The target is mitochondrial ATP synthase regulatory component factor B from Braconidae.

Target sequence: MFELLRQGLSTSRRPLFYWLTAVFNSVSKKRIKEVGPDIACAEWLLRNGASVKWKNSTNYSNDYNSLVANVDMTKKIQGVDATDSGISHDGFPHFENCKFIEDMKLVNCVYIGDNALDHLDLLESSLKNLEISNCGNVTDKGLGSLKKLSNLKILKLSKLQAIQDLKMAQNNLTKSLPNCQIIIE

Starting nanobody (VHH), numbered sequentially along the chain: EVQVVESGGGLVQPGGSLRLSCAASGFRHPTHYQIIGWYRQAPGNQHERVAIINNNGNTNYPDSVKGRFTISRDNAKNTGYLQMNSLKSEDTAVYYCATFLLKKGGKFEDYWGQGTQVTVSS

All structures and binding effects described here are predicted by computation, and none has been measured.

The first mutant of the nanobody has threonine in place of Asn60 in CDR2 and isoleucine in place of Gly106 in CDR3. It underperforms the starting design in silico, so the starting design remains the parent sequence. Both mutations introduce β-branched side chains, one at a flexible glycine. Neither design can be placed on the target with confidence, however, so no contact explains the result.

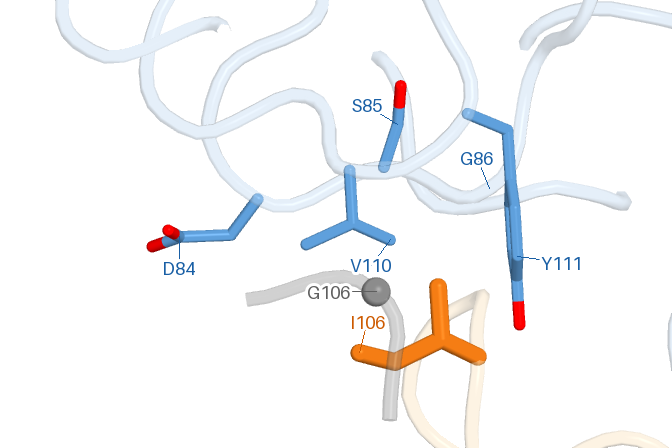
Isoleucine in place of Gly106, with the old residue in gray, the new side chain in orange and target residues, including Asp84, Val110 and Tyr111, in blue. In every panel, a dashed line is a polar contact in that particular model; a bond that most other predictions lack is treated as absent in the text.

With methionine in place of Thr31 in CDR1 and tyrosine in place of Phe108 in CDR3, the predicted effect is negative. A small polar side chain becomes long and nonpolar, and an aromatic ring gains a hydroxyl. The binding geometry stays uncertain, and neither mutation is kept.

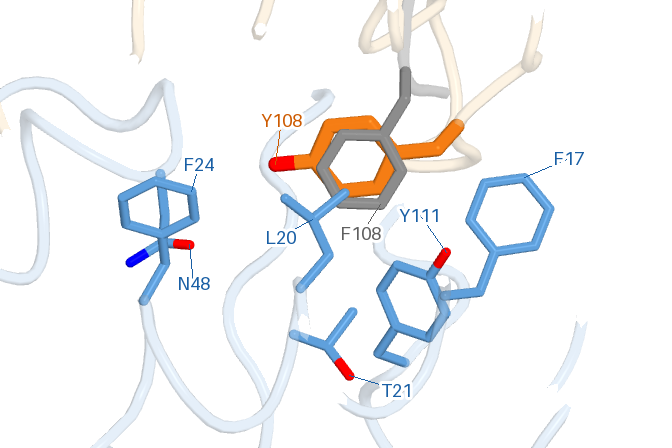
Tyrosine in place of Phe108, shown with target residues including Phe17, Leu20, Thr21 and Phe24.

Pairing tyrosine in place of Phe108 with leucine in place of Asp110 gives a poorer predicted binder than the parent sequence. CDR3 trades a negative charge for hydrophobic surface, but no reliable complex emerges to show what either side chain does. The pair is dropped.

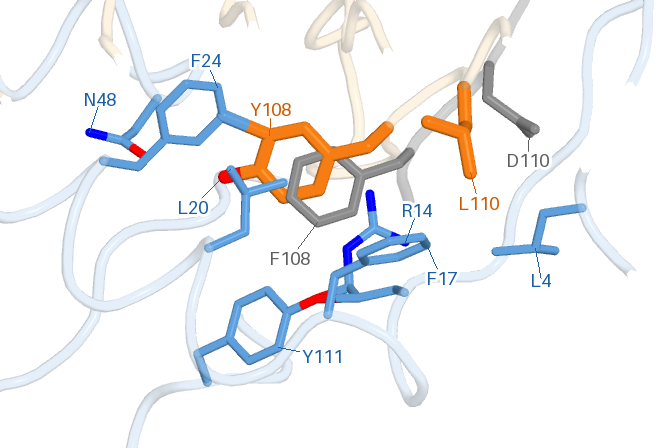
Tyrosine in place of Phe108 and leucine in place of Asp110, with target residues including Arg14, Phe17, Leu20 and Phe24.

Leucine in place of Ile35 in CDR1, together with methionine in place of Phe100 in CDR3, is expected to hurt. Both positions remain hydrophobic, so shape may matter at one or both, although there is no dependable interface against which to check this. The parent sequence is unchanged.

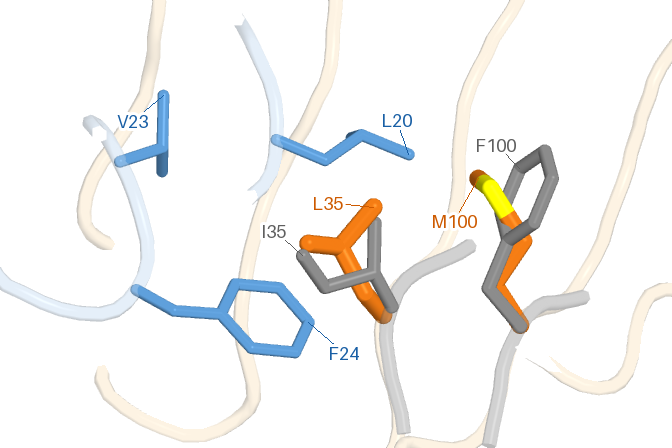
Leucine in place of Ile35 and methionine in place of Phe100, with target Leu20, Val23 and Phe24.

A mutant with serine in place of Phe108 and threonine in place of Asp110 is expected to be a weaker binder and is set aside. Small hydroxyl-bearing side chains replace a ring and a carboxylate in CDR3. The nanobody still has no well-defined position on the target, leaving the cause open.

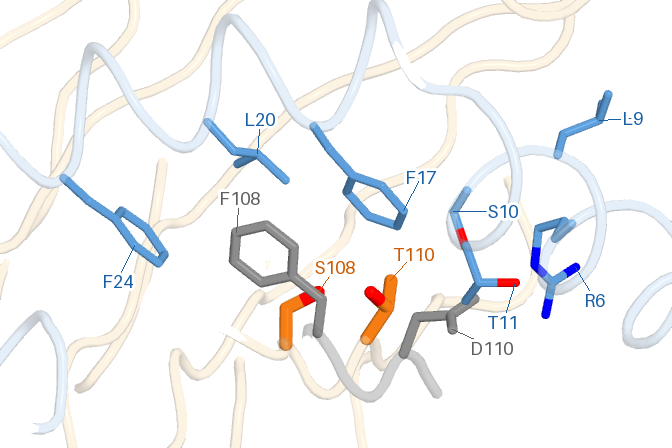
Serine in place of Phe108 and threonine in place of Asp110, with target residues including Leu9, Phe17, Leu20 and Phe24.

Threonine in place of Ile35, combined with glutamate in place of Gly105, underperforms in silico and is not retained. The first mutation makes CDR1 more polar, while the second adds charge to CDR3 and restricts its backbone. The modelled complex is too uncertain to tie the loss to either.

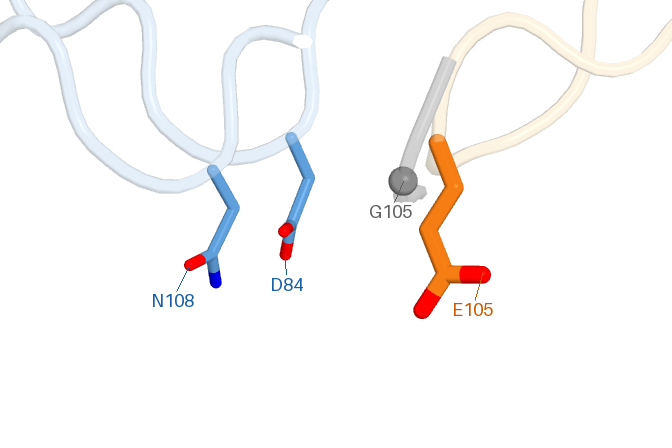
Glutamate in place of Gly105, with target Asp84 and Asn108.

Asparagine in place of Leu102 and valine in place of Phe108 leave predicted binding about the same, and the parent sequence stands. Both reduce the hydrophobic bulk of CDR3. Since neither parent nor mutant docks convincingly, the tie says little about what these positions need in a formed interface.

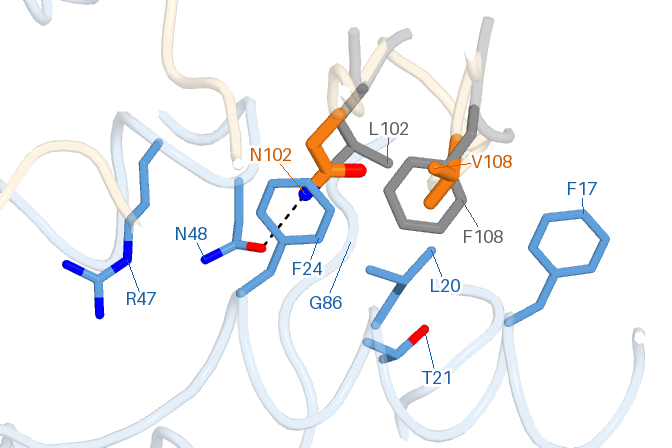
Asparagine in place of Leu102 and valine in place of Phe108, with target residues including Phe17, Phe24, Arg47 and Asn48.

For glycine in place of Pro30 in CDR1 and glutamate in place of Gly105 in CDR3, the predicted effect is negative. One loop should gain backbone freedom and the other lose some, but there are no trustworthy contacts to interpret. Neither mutation is carried forward.

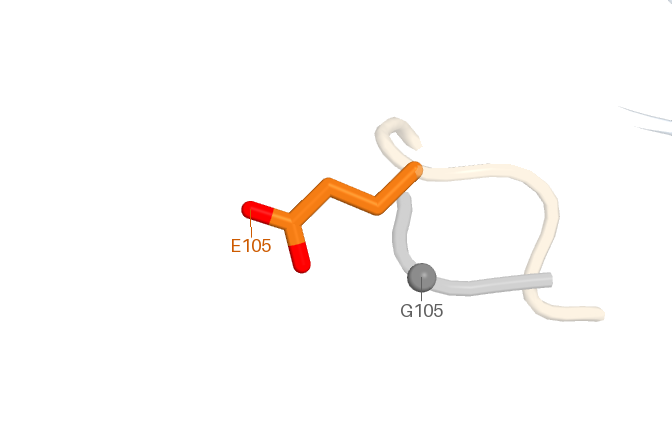
Glutamate in place of Gly105, with the parent nanobody overlaid on the mutant's pose and no target residue near enough to draw.

A mutant with phenylalanine in place of both Ile52 and Asn55 in CDR2 is a far better predicted binder and becomes the parent sequence. The nanobody now adopts a confident position on the target. Its Phe52 rests against target Trp19, while Phe55 lies against target Val23, Phe24 and Arg47.

Target Trp19, Val23 and Phe24 form a hydrophobic patch along one face of a helix. A phenyl ring can cover such a surface more effectively than the small polar amide of asparagine, and it can also lie alongside an arginine side chain. Burial of this patch plausibly anchors the complex, although this mutant does not separate the contributions of the two rings.

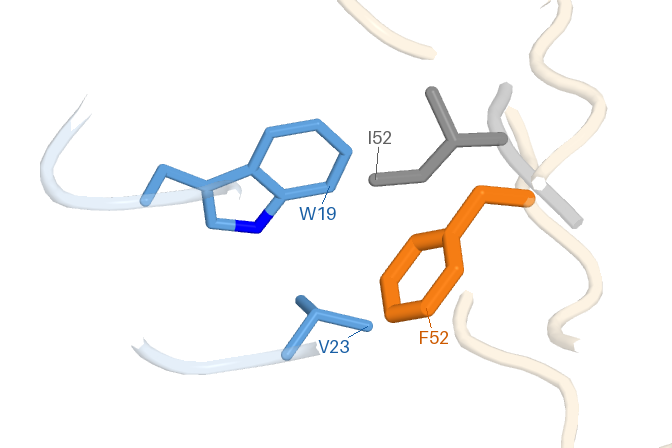
Phenylalanine in place of Ile52, with target Trp19 and Val23.

Tyrosine in place of Phe55, along with tryptophan in place of Gly106, is expected to hurt greatly, and both are discarded. In the parent sequence, Phe55 meets target Val23, Phe24 and Arg47, and the backbone of Gly106 hydrogen-bonds to target Tyr111. The mutant loses its defined binding mode altogether. The added hydroxyl may be poorly accommodated on the hydrophobic patch, or the large indole may disturb a stretch of CDR3 that approaches the target closely.

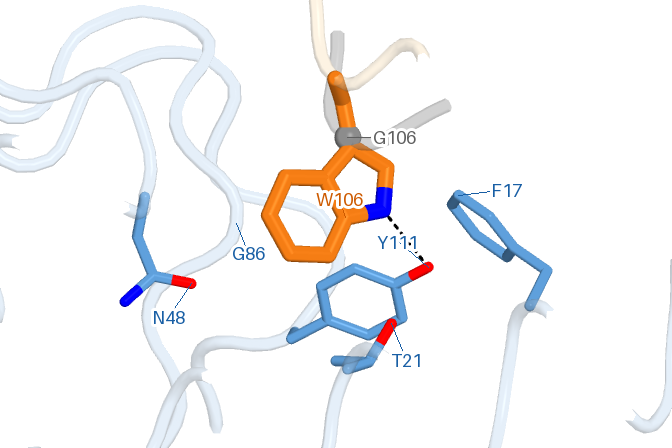
Tryptophan in place of Gly106, with target residues including Phe17, Thr21 and Tyr111.

Phenylalanine in place of His32 in CDR1, with tyrosine in place of Phe100 and arginine in place of Lys104 in CDR3, has an essentially neutral predicted effect. Phe32 stays against target Asn65 but cannot make the hydrogen bond that histidine did. Tyr100 keeps the contact with target Leu20 and also reaches Leu16 and Phe17, while Arg104 adds a salt bridge to the existing contact with target Asp84.

The nanobody shifts as well. Its Phe52 gains contact with target Leu20 and its Asp110 with target Phe17, whereas its Ile35, Arg49 and Phe108 lose contact with target Val23, Trp19 and Thr21, respectively. Gains and losses appear to cancel, which illustrates why a new salt bridge has to be judged with the rest of the interface. The parent sequence is retained.

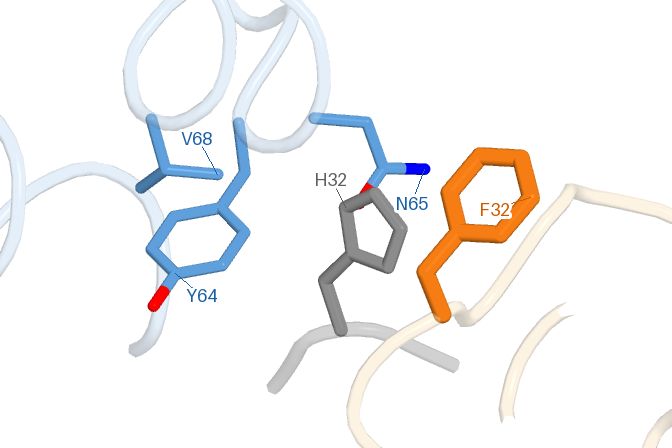
Phenylalanine in place of His32, with target Tyr64, Asn65 and Val68.

A mutant carrying isoleucine in place of Phe52, glutamine in place of Asn58 and threonine in place of Leu102 outperforms the parent sequence in silico by a wide margin. All three mutations are carried forward. In CDR2, the restored Ile52 contacts target Trp19 as phenylalanine did, and Gln58, like the asparagine before it, only grazes target Ser28. The clearest difference is in CDR3, where Leu102 lay against target Phe24 and Asn48. Thr102 keeps the Phe24 contact, gives up Asn48 and hydrogen-bonds to the backbone of target Arg47.

With both a methyl and a hydroxyl group, threonine seems suited to this boundary between hydrophobic surface and exposed backbone, though the gain cannot be assigned to it alone. The complex also evidently holds without a ring at position 52, which suggests that Phe55 is the more important of the two earlier CDR2 mutations.

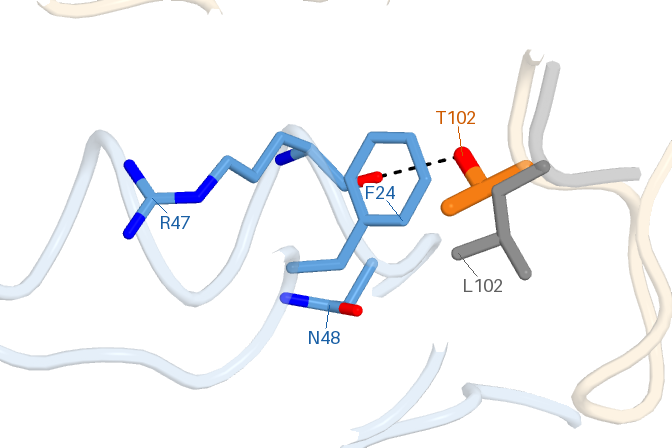
Threonine in place of Leu102, with target Phe24, Arg47 and Asn48.

With aspartate in place of His32 and serine in place of Phe55, the nanobody is expected to be a much weaker binder, and the parent sequence is kept. His32 had rested on target Asn65 and hydrogen-bonded to it through its own backbone, while Phe55 covered target Val23, Phe24 and Arg47. The mutant can no longer be placed reliably. Serine is too small and polar to replace the ring, which fits an anchoring role for Phe55, but the new charge in CDR1 may also contribute.

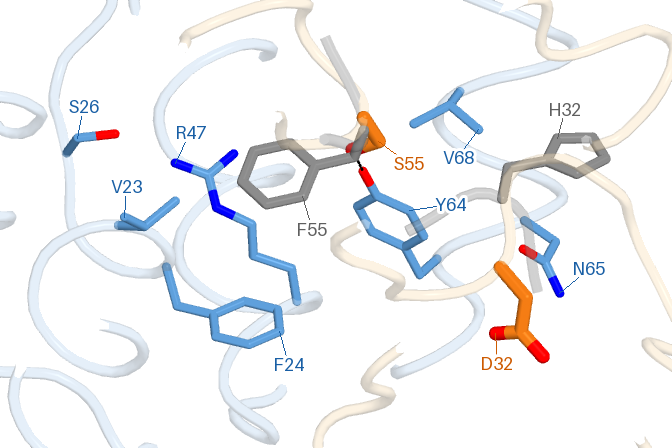
Serine in place of Phe55 and aspartate in place of His32, with target residues including Val23, Phe24, Arg47 and Asn65.

The predicted effect of phenylalanine in place of Tyr33 in CDR1 and leucine in place of Phe108 in CDR3 is strongly negative, so neither is adopted. Without the hydroxyl, residue 33 still touches target Tyr64 but no longer reaches Arg47. Leu108 retains target Phe17, Leu20 and Phe24 but loses Thr21. Both mutations look conservative, yet each shortens a side chain at the interface. The size of the loss suggests that full reach matters at one or both positions in this binding mode.

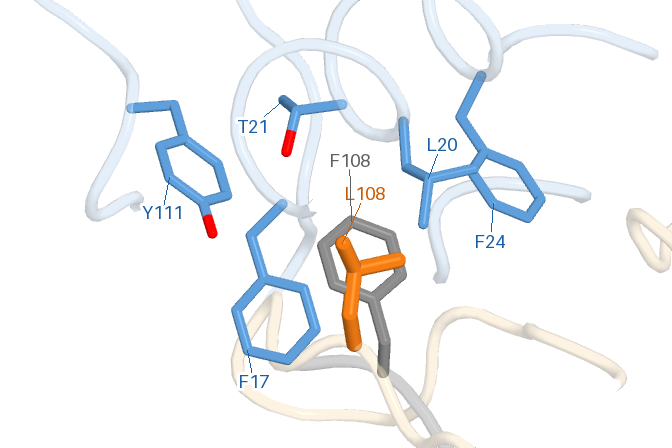
Leucine in place of Phe108, with target Phe17, Leu20, Thr21, Phe24 and Tyr111.

Glutamine in place of Thr31 and phenylalanine in place of Ile35, both in CDR1, make a far poorer predicted binder and are not kept. In the parent sequence, Thr31 makes only glancing contact with target Asn65, whereas Ile35 sits against target Val23 and Phe24. The mutant has no dependable docking geometry. Crowding by the larger ring at position 35 is a reasonable explanation, although an effect of Gln31 cannot be excluded.

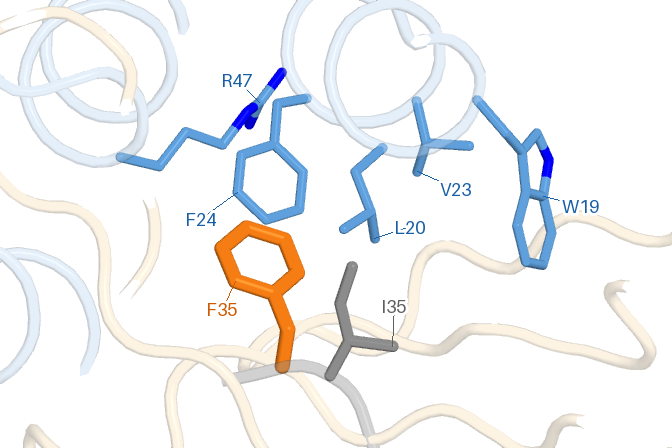
Phenylalanine in place of Ile35, with target residues including Trp19, Leu20, Val23 and Phe24.

Lysine in place of Pro30, combined with glycine in place of His32, performs about as well in silico as the parent sequence, which stays in place. The backbone hydrogen bond from residue 30 to target Asn65 gives way to a marginal contact. Gly32 loses the packing of histidine against Asn65 but preserves its own backbone hydrogen bond. This part of CDR1 therefore seems to depend little on those two side chains.

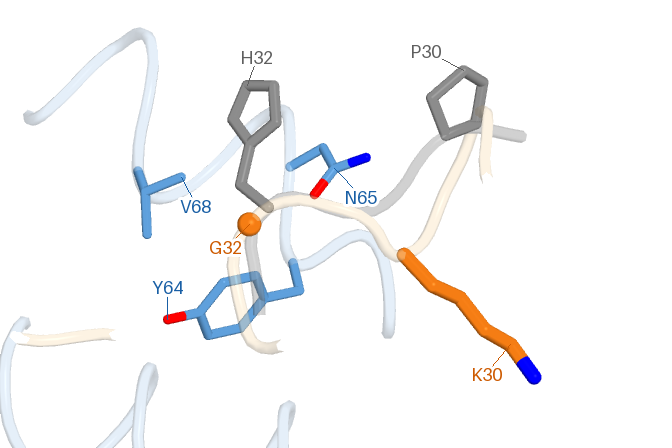
Glycine in place of His32 and lysine in place of Pro30, with target Tyr64, Asn65 and Val68.

Tyrosine in place of Phe108, together with phenylalanine in place of Asp110, is expected to help, and both CDR3 mutations are kept. Tyr108 maintains the ring contacts with target Phe17, Leu20 and Phe24, and now hydrogen-bonds to the side chain and backbone of target Thr21. Asp110 had no consistent partner, whereas Phe110 lies against target Leu9, Leu16 and Leu20.

Either the added hydrogen bonding or the wider hydrophobic coverage could account for the gain. Tyr108 also appears in two earlier mutants that underperform in silico, one of them with hydrophobic leucine at position 110. Any benefit may thus depend on the partner mutation or on an interface that is already established.

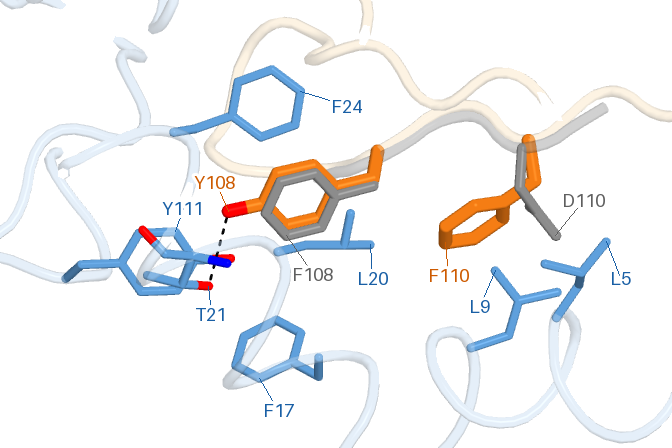
Tyrosine in place of Phe108 and phenylalanine in place of Asp110, with target residues including Leu9, Phe17, Leu20, Thr21 and Phe24.

This mutant is the best of the series, with a confidently modelled interface and far better predicted binding than the starting design. It differs from the start by Phe55, Gln58, Thr102, Tyr108 and Phe110.

Final sequence: EVQVVESGGGLVQPGGSLRLSCAASGFRHPTHYQIIGWYRQAPGNQHERVAIINFNGQTNYPDSVKGRFTISRDNAKNTGYLQMNSLKSEDTAVYYCATFLTKKGGKYEFYWGQGTQVTVSS

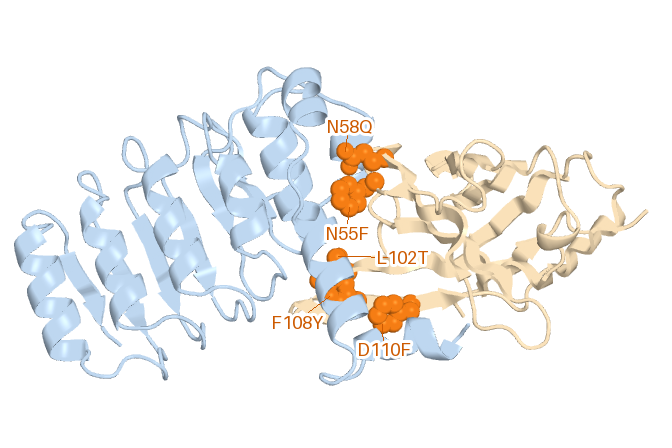
The whole final complex, with the target in pale blue, the nanobody in pale orange and the side chains that differ from the start as orange spheres.

For this target, the predictions favor broad coverage of the hydrophobic helical surface running from Leu16 to Phe24. The nanobody supplies it with aromatic rings at Phe55, Phe100, Tyr108 and Phe110 and compact aliphatic side chains at Ile35 and Ile52. Its framework residues Tyr39, His47, Tyr96 and Trp112 extend the interface over the target's N-terminal segment.

Around this core, the favored designs offer polar groups where the target has partners for them: Thr102 for the backbone of target Arg47, and Tyr108 for target Thr21. They also retain Tyr33 against target Arg47 and Tyr64, and the Lys104–Gly106 segment, whose glycine backbones hydrogen-bond to target loops at Asp84 and Tyr111. Binder positions 30 and 32, near target Asn65, appear more tolerant.

Because the mutations are tested in combination, the warnings about individual positions are inferences. The predictions argue against serine or tyrosine at binder position 55, a bulky ring at 35 or 106, and trimming the aromatic side chains at 33 and 108 once the interface has formed.